# A helical minibinder against a DOMON-like domain

A tryptophan, the lone aromatic residue of the site, sat on a strand near loops rich in small side chains. It belonged to the target, a DOMON-like domain-containing protein from Alphaproteobacteria, of which this sequence may be just one domain.

Target sequence: MRQRLVRHPDTPCDAVTEIGVEIARIAPTVLKLTYMVQGEIARLAIPAAAGAARTDELWRHTCFEAFAKPAGGEGYLEFNFAPSGQWAAYRFDGYRQGMRLAEDVVLPNVAVRRGPGWLEIAALADVGEGPVRLGLSAVIEAADGRKSYWALRHPPEKPDFHHPDCFALEIPAPLAS

Starting binder, 77 residues: KNEELKKRLEYLKKYFEKLAKSSDSELSKIGAKYYRAIEILAIFYDIASDEEVEEALEYLLEDFEEKIEEYYERKKQ

A model of the two together, with the target as the first chain:
Amino acid sequence: MRQRLVRHPDTPCDAVTEIGVEIARIAPTVLKLTYMVQGEIARLAIPAAAGAARTDELWRHTCFEAFAKPAGGEGYLEFNFAPSGQWAAYRFDGYRQGMRLAEDVVLPNVAVRRGPGWLEIAALADVGEGPVRLGLSAVIEAADGRKSYWALRHPPEKPDFHHPDCFALEIPAPLAS
Amino acid sequence: KNEELKKRLEYLKKYFEKLAKSSDSELSKIGAKYYRAIEILAIFYDIASDEEVEEALEYLLEDFEEKIEEYYERKKQ
């Protein structure tokens, strides 16, 4: 399935014309998330390759994010995928509550490709077998340091990717084979 | 696509599967964790460059080595 991220109206970015995300369940617990940024990539600040290390505060620079809330509770996972290959995964007990490293996540595997007018990030997120609600978002840093915030849906006022309104996409459990 | 890398992934999958069947519950949990990680990496092999897969595998193995060393250090106490 394919979705489009909406730029938060208070955070302009004229270098990016569209951010699309393709979502595919490719194994019982694994979603492949493919973010496609279209626009003038040379006007963006894209972190250089730095290897597949778990790294905090990736959202300070260009970063792609997925929030996964399994059915039956208030807890959720947050994944961060950077164009550098760096990543993070956190667990929460509820809205911004009980934040901790998702230690059971070893590596979400990030692949990066680019051309003059596009940037593609593919990541493999282990979200479990049950139905899950997704929040999908991106932080785009321009070459001048200004940031824009893109998400499936934004709450009123300021950007807040953790807000329940942002979990706008329902992914059913895998079909029994 | 790098056939030696593919063979190494298959070897590691079997290694972690065997570890996941350990009678020691902590070793079994470590084995299950990295078995799942290597399964995902095997999917990544099909969609990423050899360099990206090799970097991911290096990270996975370094992470595993750290966890297994912590396990053995606790057993000394």

All structures and binding changes were computed by a structure prediction model, and none was measured.

The binder met the site with its second and third helices. Helix 2 ran from the target's E103 and V106 across to I26, V30 and L124, while helix 3 reached A52, W87 and A111. Each variant was built from, and compared with, the best design up to that point, called the working design.

## Helix 3 and the tryptophan patch

The first variant changed Y to L at position 59 and L to W at position 60. Predicted affinity turned out far lower. The binder's Y59 had rested against the target's A52, A53, W87 and L107, while its L60 only grazed V106. The variant could not be placed reliably on the target. Losing a broad aromatic face or crowding its neighbor could each have been responsible.

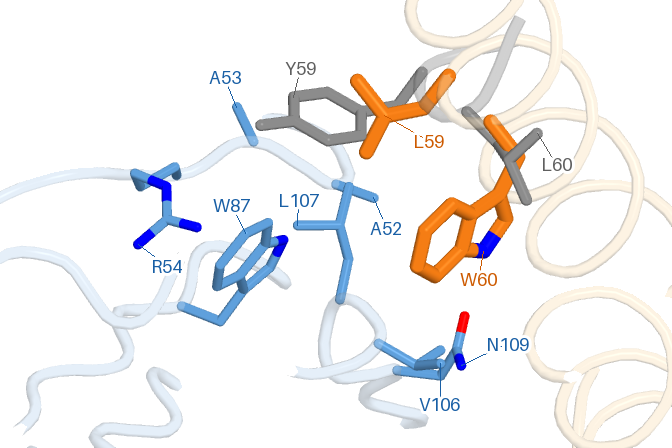
Y to L at position 59 and L to W at position 60 near target A52, W87 and V106, with old side chains gray, new ones orange and target residues blue. Each close-up shows one of several predicted models, with close polar atoms joined by dashes; the discussion ignores those that don't recur across predictions.

With E to S at position 55 and A to G at position 56, modelled engagement of the target intensified. The binder's E55 had merely brushed the target's G51 and A52, whereas serine formed a hydrogen bond to the A52 backbone. Glycine kept alanine's faint contact with target A52 and L107 but not N109. Smaller residues may have let the helix settle against the loop, although their contributions were not separated. Both mutations entered the working design.

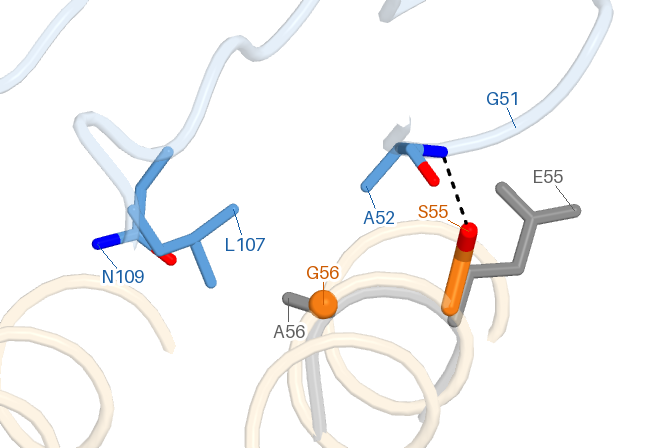
E to S at position 55 and A to G at position 56, beside target G51, A52, L107 and N109.

For A to L at position 37 and Y to F at position 59, the predicted outcome against the working design was a large loss. The binder's A37 had sat against target V106, and its Y59 against the W87 patch. No dependable bound arrangement emerged. Leucine may have been too large for the alanine's space, or the tyrosine hydroxyl may have mattered.

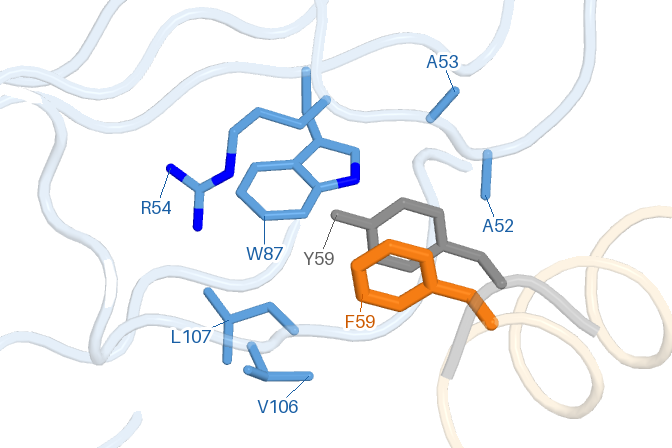
Y to F at position 59, with target A52, A53, R54 and W87.

Computed affinity following E to P at position 52 and L to F at position 60 was much lower, and the binder's position became uncertain. Its E52 had lain against target A111 and hydrogen-bonded to the backbone of V112. Proline cannot supply such a bond and restricts the main chain, while phenylalanine added bulk where leucine had just reached target V106. Either could have upset the fit.

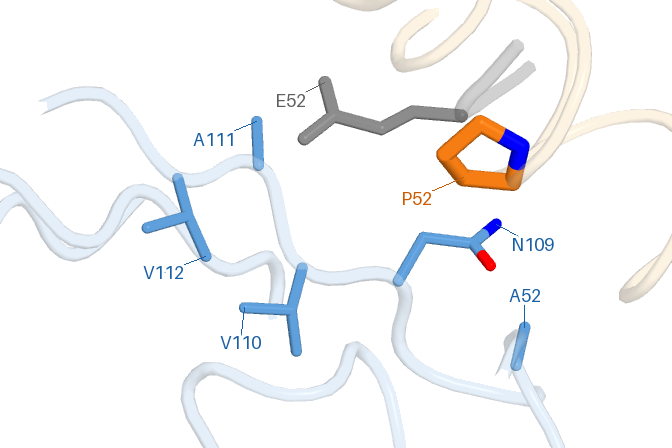
E to P at position 52, near target N109, A111 and V112.

## Helix 2 across the strands

Changing Y to I at position 34 and I to L at position 40 made predicted engagement wane sharply. Position 34 lost its contact with target V106. Leucine at 40 kept the isoleucine's partners, target V30 and L124, and added P108. Elsewhere the binder's L41, E52 and L60 gained contacts with target P108, N109 and V106, respectively, but its F44 left L124. The interface seemed to have shifted, and the added contacts did not compensate.

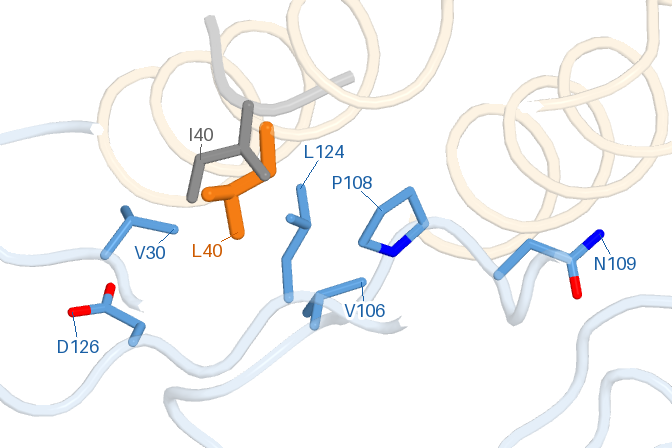
I to L at position 40, among target V30, P108, L124 and D126.

The modelled outcome for I to N at position 40 and I to L at position 43 was a gain. Asparagine gave up the nonpolar contacts with target V30 and L124 and hydrogen-bonded to D126, an amide being a natural partner for a carboxylate. Leucine at 43 retained target I26 and picked up V30, so the pair plausibly divided the polar and nonpolar work between them. The binder's K33 and Y34 both slipped off target V106, which suggested that losing the Y34 contact did not by itself explain the preceding result. Both mutations were carried forward.

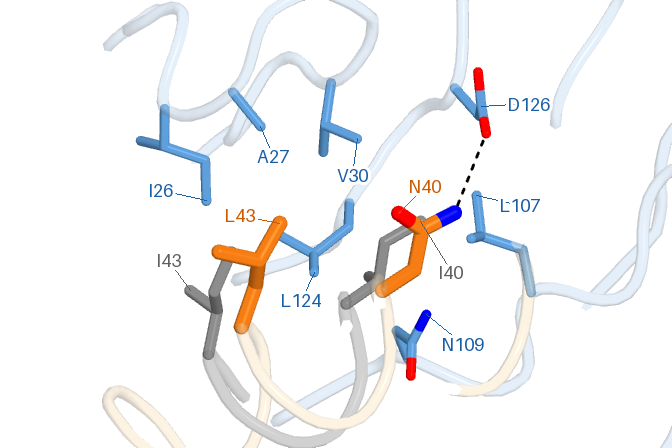
I to N at position 40 and I to L at position 43, with target I26, V30, L124 and D126.

## Aromatic side chains and the loop around P108

After L to Y at position 41 and Y to F at position 59, predicted affinity was far lower. The binder's L41 had only skimmed target P108 and N109. Tyrosine there lay against L107 and P108 and hydrogen-bonded to the L107 backbone. Phenylalanine at 59 kept the tyrosine's contacts with target A52, A53, W87 and V106. The contacts therefore did not explain the loss, leaving both the added bulk and the missing hydroxyl as possible causes.

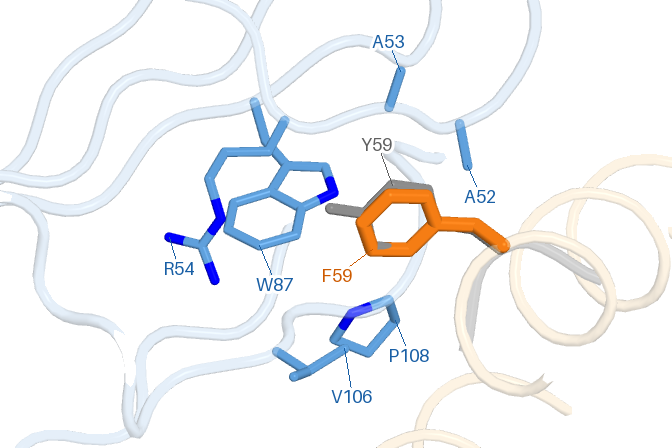
Y to F at position 59, beside target A52, A53, W87 and V106.

With F to Y at position 44 and D to E at position 63, computed engagement weakened greatly. The binder's F44 had spanned target N109, V110, A111 and L124. Tyrosine hydrogen-bonded to the V110 backbone and reached P108, but lost L124. Position 63 still only grazed target V106, which the binder's K33 touched again. Accommodating the hydroxyl may have drawn the ring off a useful nonpolar contact, though the mutation was not tested alone.

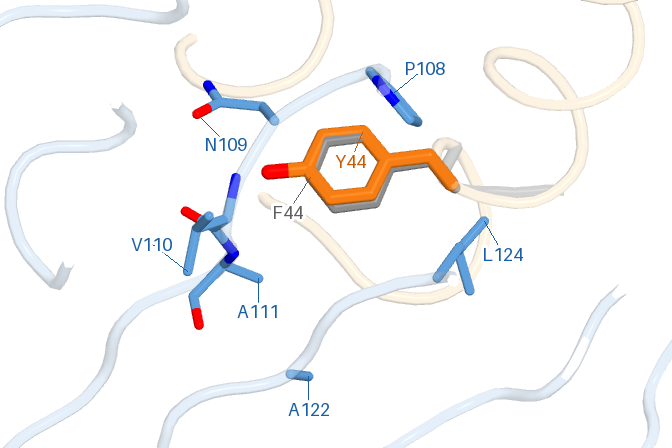
F to Y at position 44, with target P108, N109, V110, A111 and L124.

For F to L at position 44 and Y to W at position 59, the prediction was a large loss. Leucine held only target N109, giving up V110, A111 and L124. Tryptophan kept the tyrosine's partners and added target R54, and the binder's K33 again met V106. Leucine was probably too small to cover the phenylalanine's patch, but the larger ring at 59 may also have cost something.

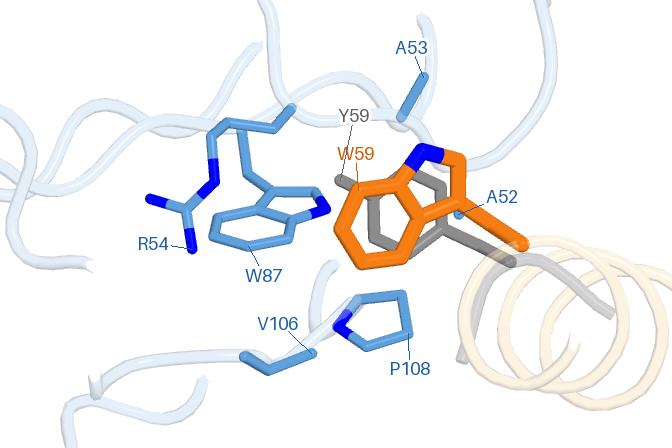
Y to W at position 59, near target A52, A53, R54 and W87.

## Along helix 2 and around the bundle

Predicted affinity following K to I at position 33 and L to A at position 41 came out higher. Isoleucine stayed against target D104 but lacked the lysine's hydrogen bond to the E103 backbone. Alanine kept only a slight touch on target P108. Meanwhile the binder's Y34 returned to target V106, and its R36 hydrogen-bonded to T29. Less bulk at 41 may have let the helix seat better, consistent with the poor result when tyrosine was there, although neither mutation could be credited alone. Both joined the working design.

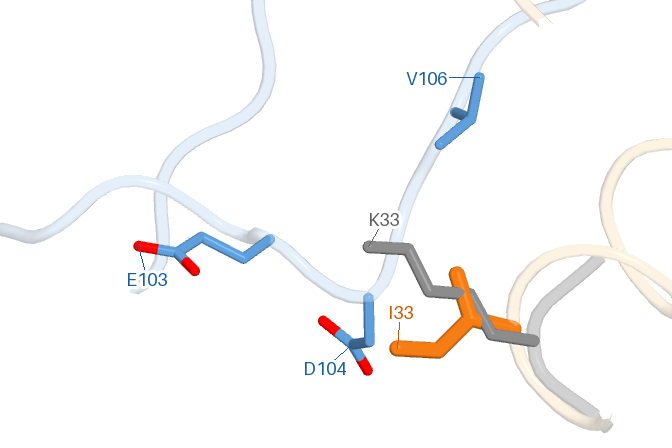
K to I at position 33, beside target E103, D104 and V106.

With E to K at both positions 54 and 70, modelled engagement persisted essentially unchanged. Neither binder position contacted the target steadily with either charge. The hydrogen bond from the binder's R36 to target T29 disappeared at no evident cost. The working design stayed as it was.

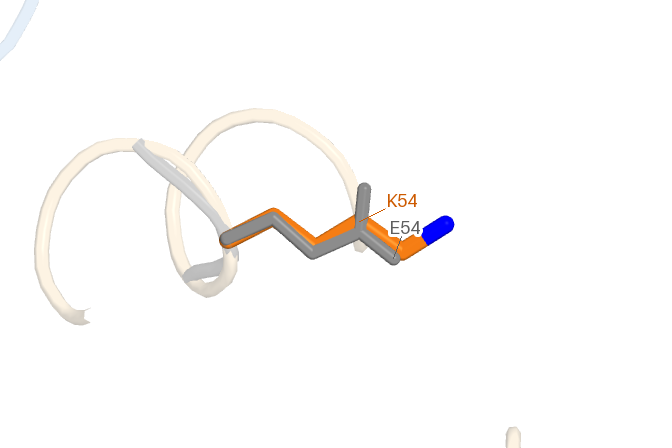
E to K at position 54, with no target residue close enough to be drawn.

The computed outcome for L to Y at position 43 and I to K at position 47 was a large loss. The binder's L43 had nestled against target I26 and V30, and its I47 against K32. The model found no trustworthy placement for the variant. Tyrosine may have overfilled a space suited to leucine, and the new lysine may have been repelled by target K32.

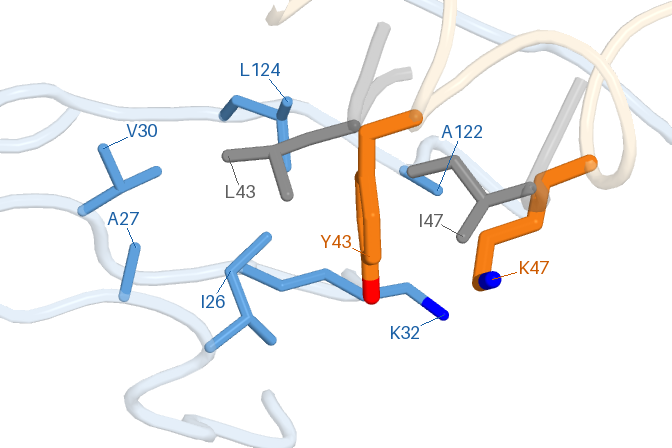
L to Y at position 43 and I to K at position 47, near target I26, V30 and K32.

After R to E at position 8 and E to D at position 65, predicted affinity remained about the same. These binder positions, on helices 1 and 3, had no lasting contact with the target before or after, which probably explained why reversing one charge and shortening the other side chain mattered so little. Neither was kept.

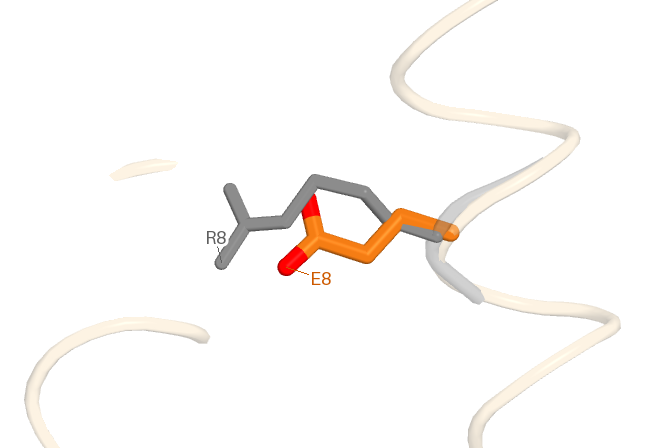
R to E at position 8, with no target residue near enough to show.

Changing A to M at position 37 and Y to W at position 59 caused modelled engagement to fall steeply. Methionine traded alanine's close fit against target V106 for glancing contacts with E103, V106 and L107. Tryptophan retained target A53, R54 and W87 but lost A52 and V106. The binder's Y34 also left V106, and its R36 lost the hydrogen bond to T29. The bulkier side chains may have pried the binder away from the V106 loop.

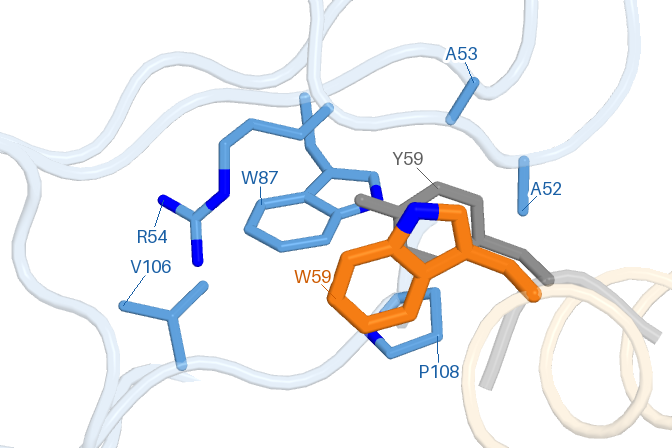
Y to W at position 59, with target A52, A53, R54, W87 and V106.

For Y to L at position 35 and Y to E at position 72, the predicted outcome was a wash. Neither binder tyrosine had a steady partner on the target, and neither replacement found one. The binder's R36 gained a close contact with target D126 without apparent benefit, so the mutations were not retained.

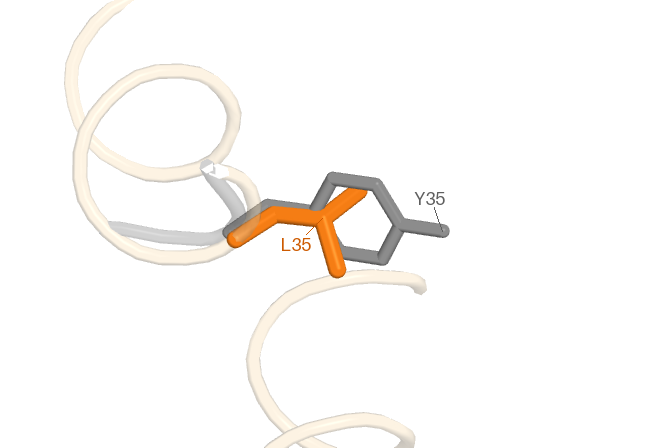
Y to L at position 35, with no target residue within drawing range.

Computed affinity following S to P at position 23 and E to K at position 62 was effectively unchanged. Proline can stiffen a loop, and lysine reversed a charge on helix 3, but neither binder position held any consistent contact with the target in either form. The working design was kept.

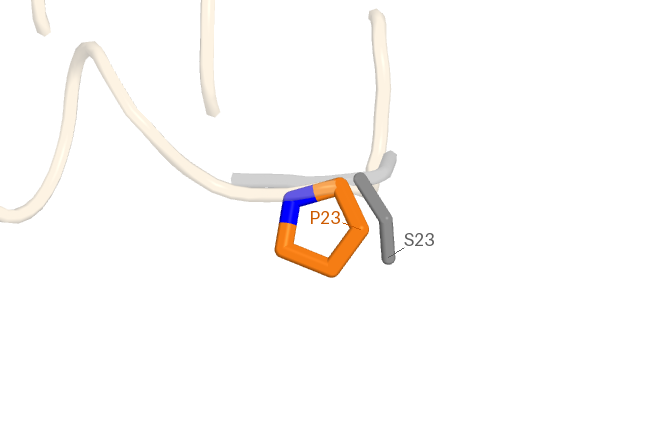
S to P at position 23, with no target residue nearby to draw.

## What the target wanted

The best design was the tenth variant, with I33, A41, N40, L43, S55 and G56 in place of the starting residues. It had a confidently modelled interface and was predicted to bind far better than the starting design.

Final sequence: KNEELKKRLEYLKKYFEKLAKSSDSELSKIGAIYYRAIENAALFYDIASDEEVESGLEYLLEDFEEKIEEYYERKKQ

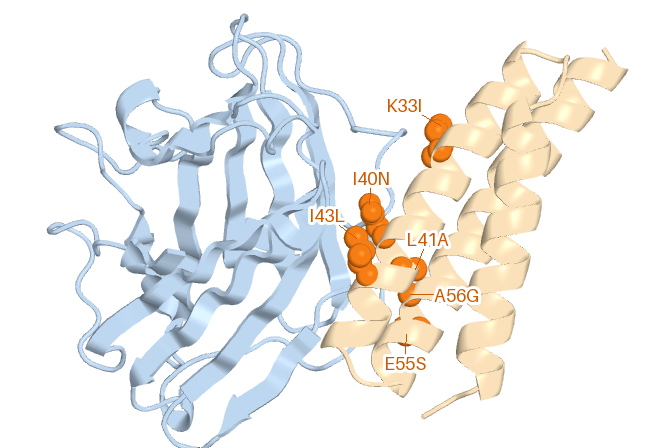
The final complex, with the target pale blue, the binder pale orange and side chains that differ from the start as orange spheres.

The predictions favored a binder with two aromatic anchors: phenylalanine at 44, spread over target P108 to A111 and L124, and tyrosine at 59, against A52 to R54, W87 and V106. Every variant that replaced either fared far worse, although each also carried another mutation.

Around these anchors, they favored aliphatic side chains at binder positions 33, 43 and 47, facing target D104, the I26 and V30 pair, and K32, respectively, with Y34 against target V106. Polar groups suited specific partners: the binder's N40 and R36 at target D126, its S55 at the A52 backbone, and its E52 at the V112 backbone. Small residues were preferred at binder positions 37, 41 and 56, beside the target's loops.

Subject to the same caution about paired mutations, the predictions argued against added bulk at binder positions 37, 41 and 60, proline at 52, and tyrosine at 43 together with lysine at 47. Changes away from the interface made little predicted difference, and extra contacts at the interface were no guarantee of a better fit.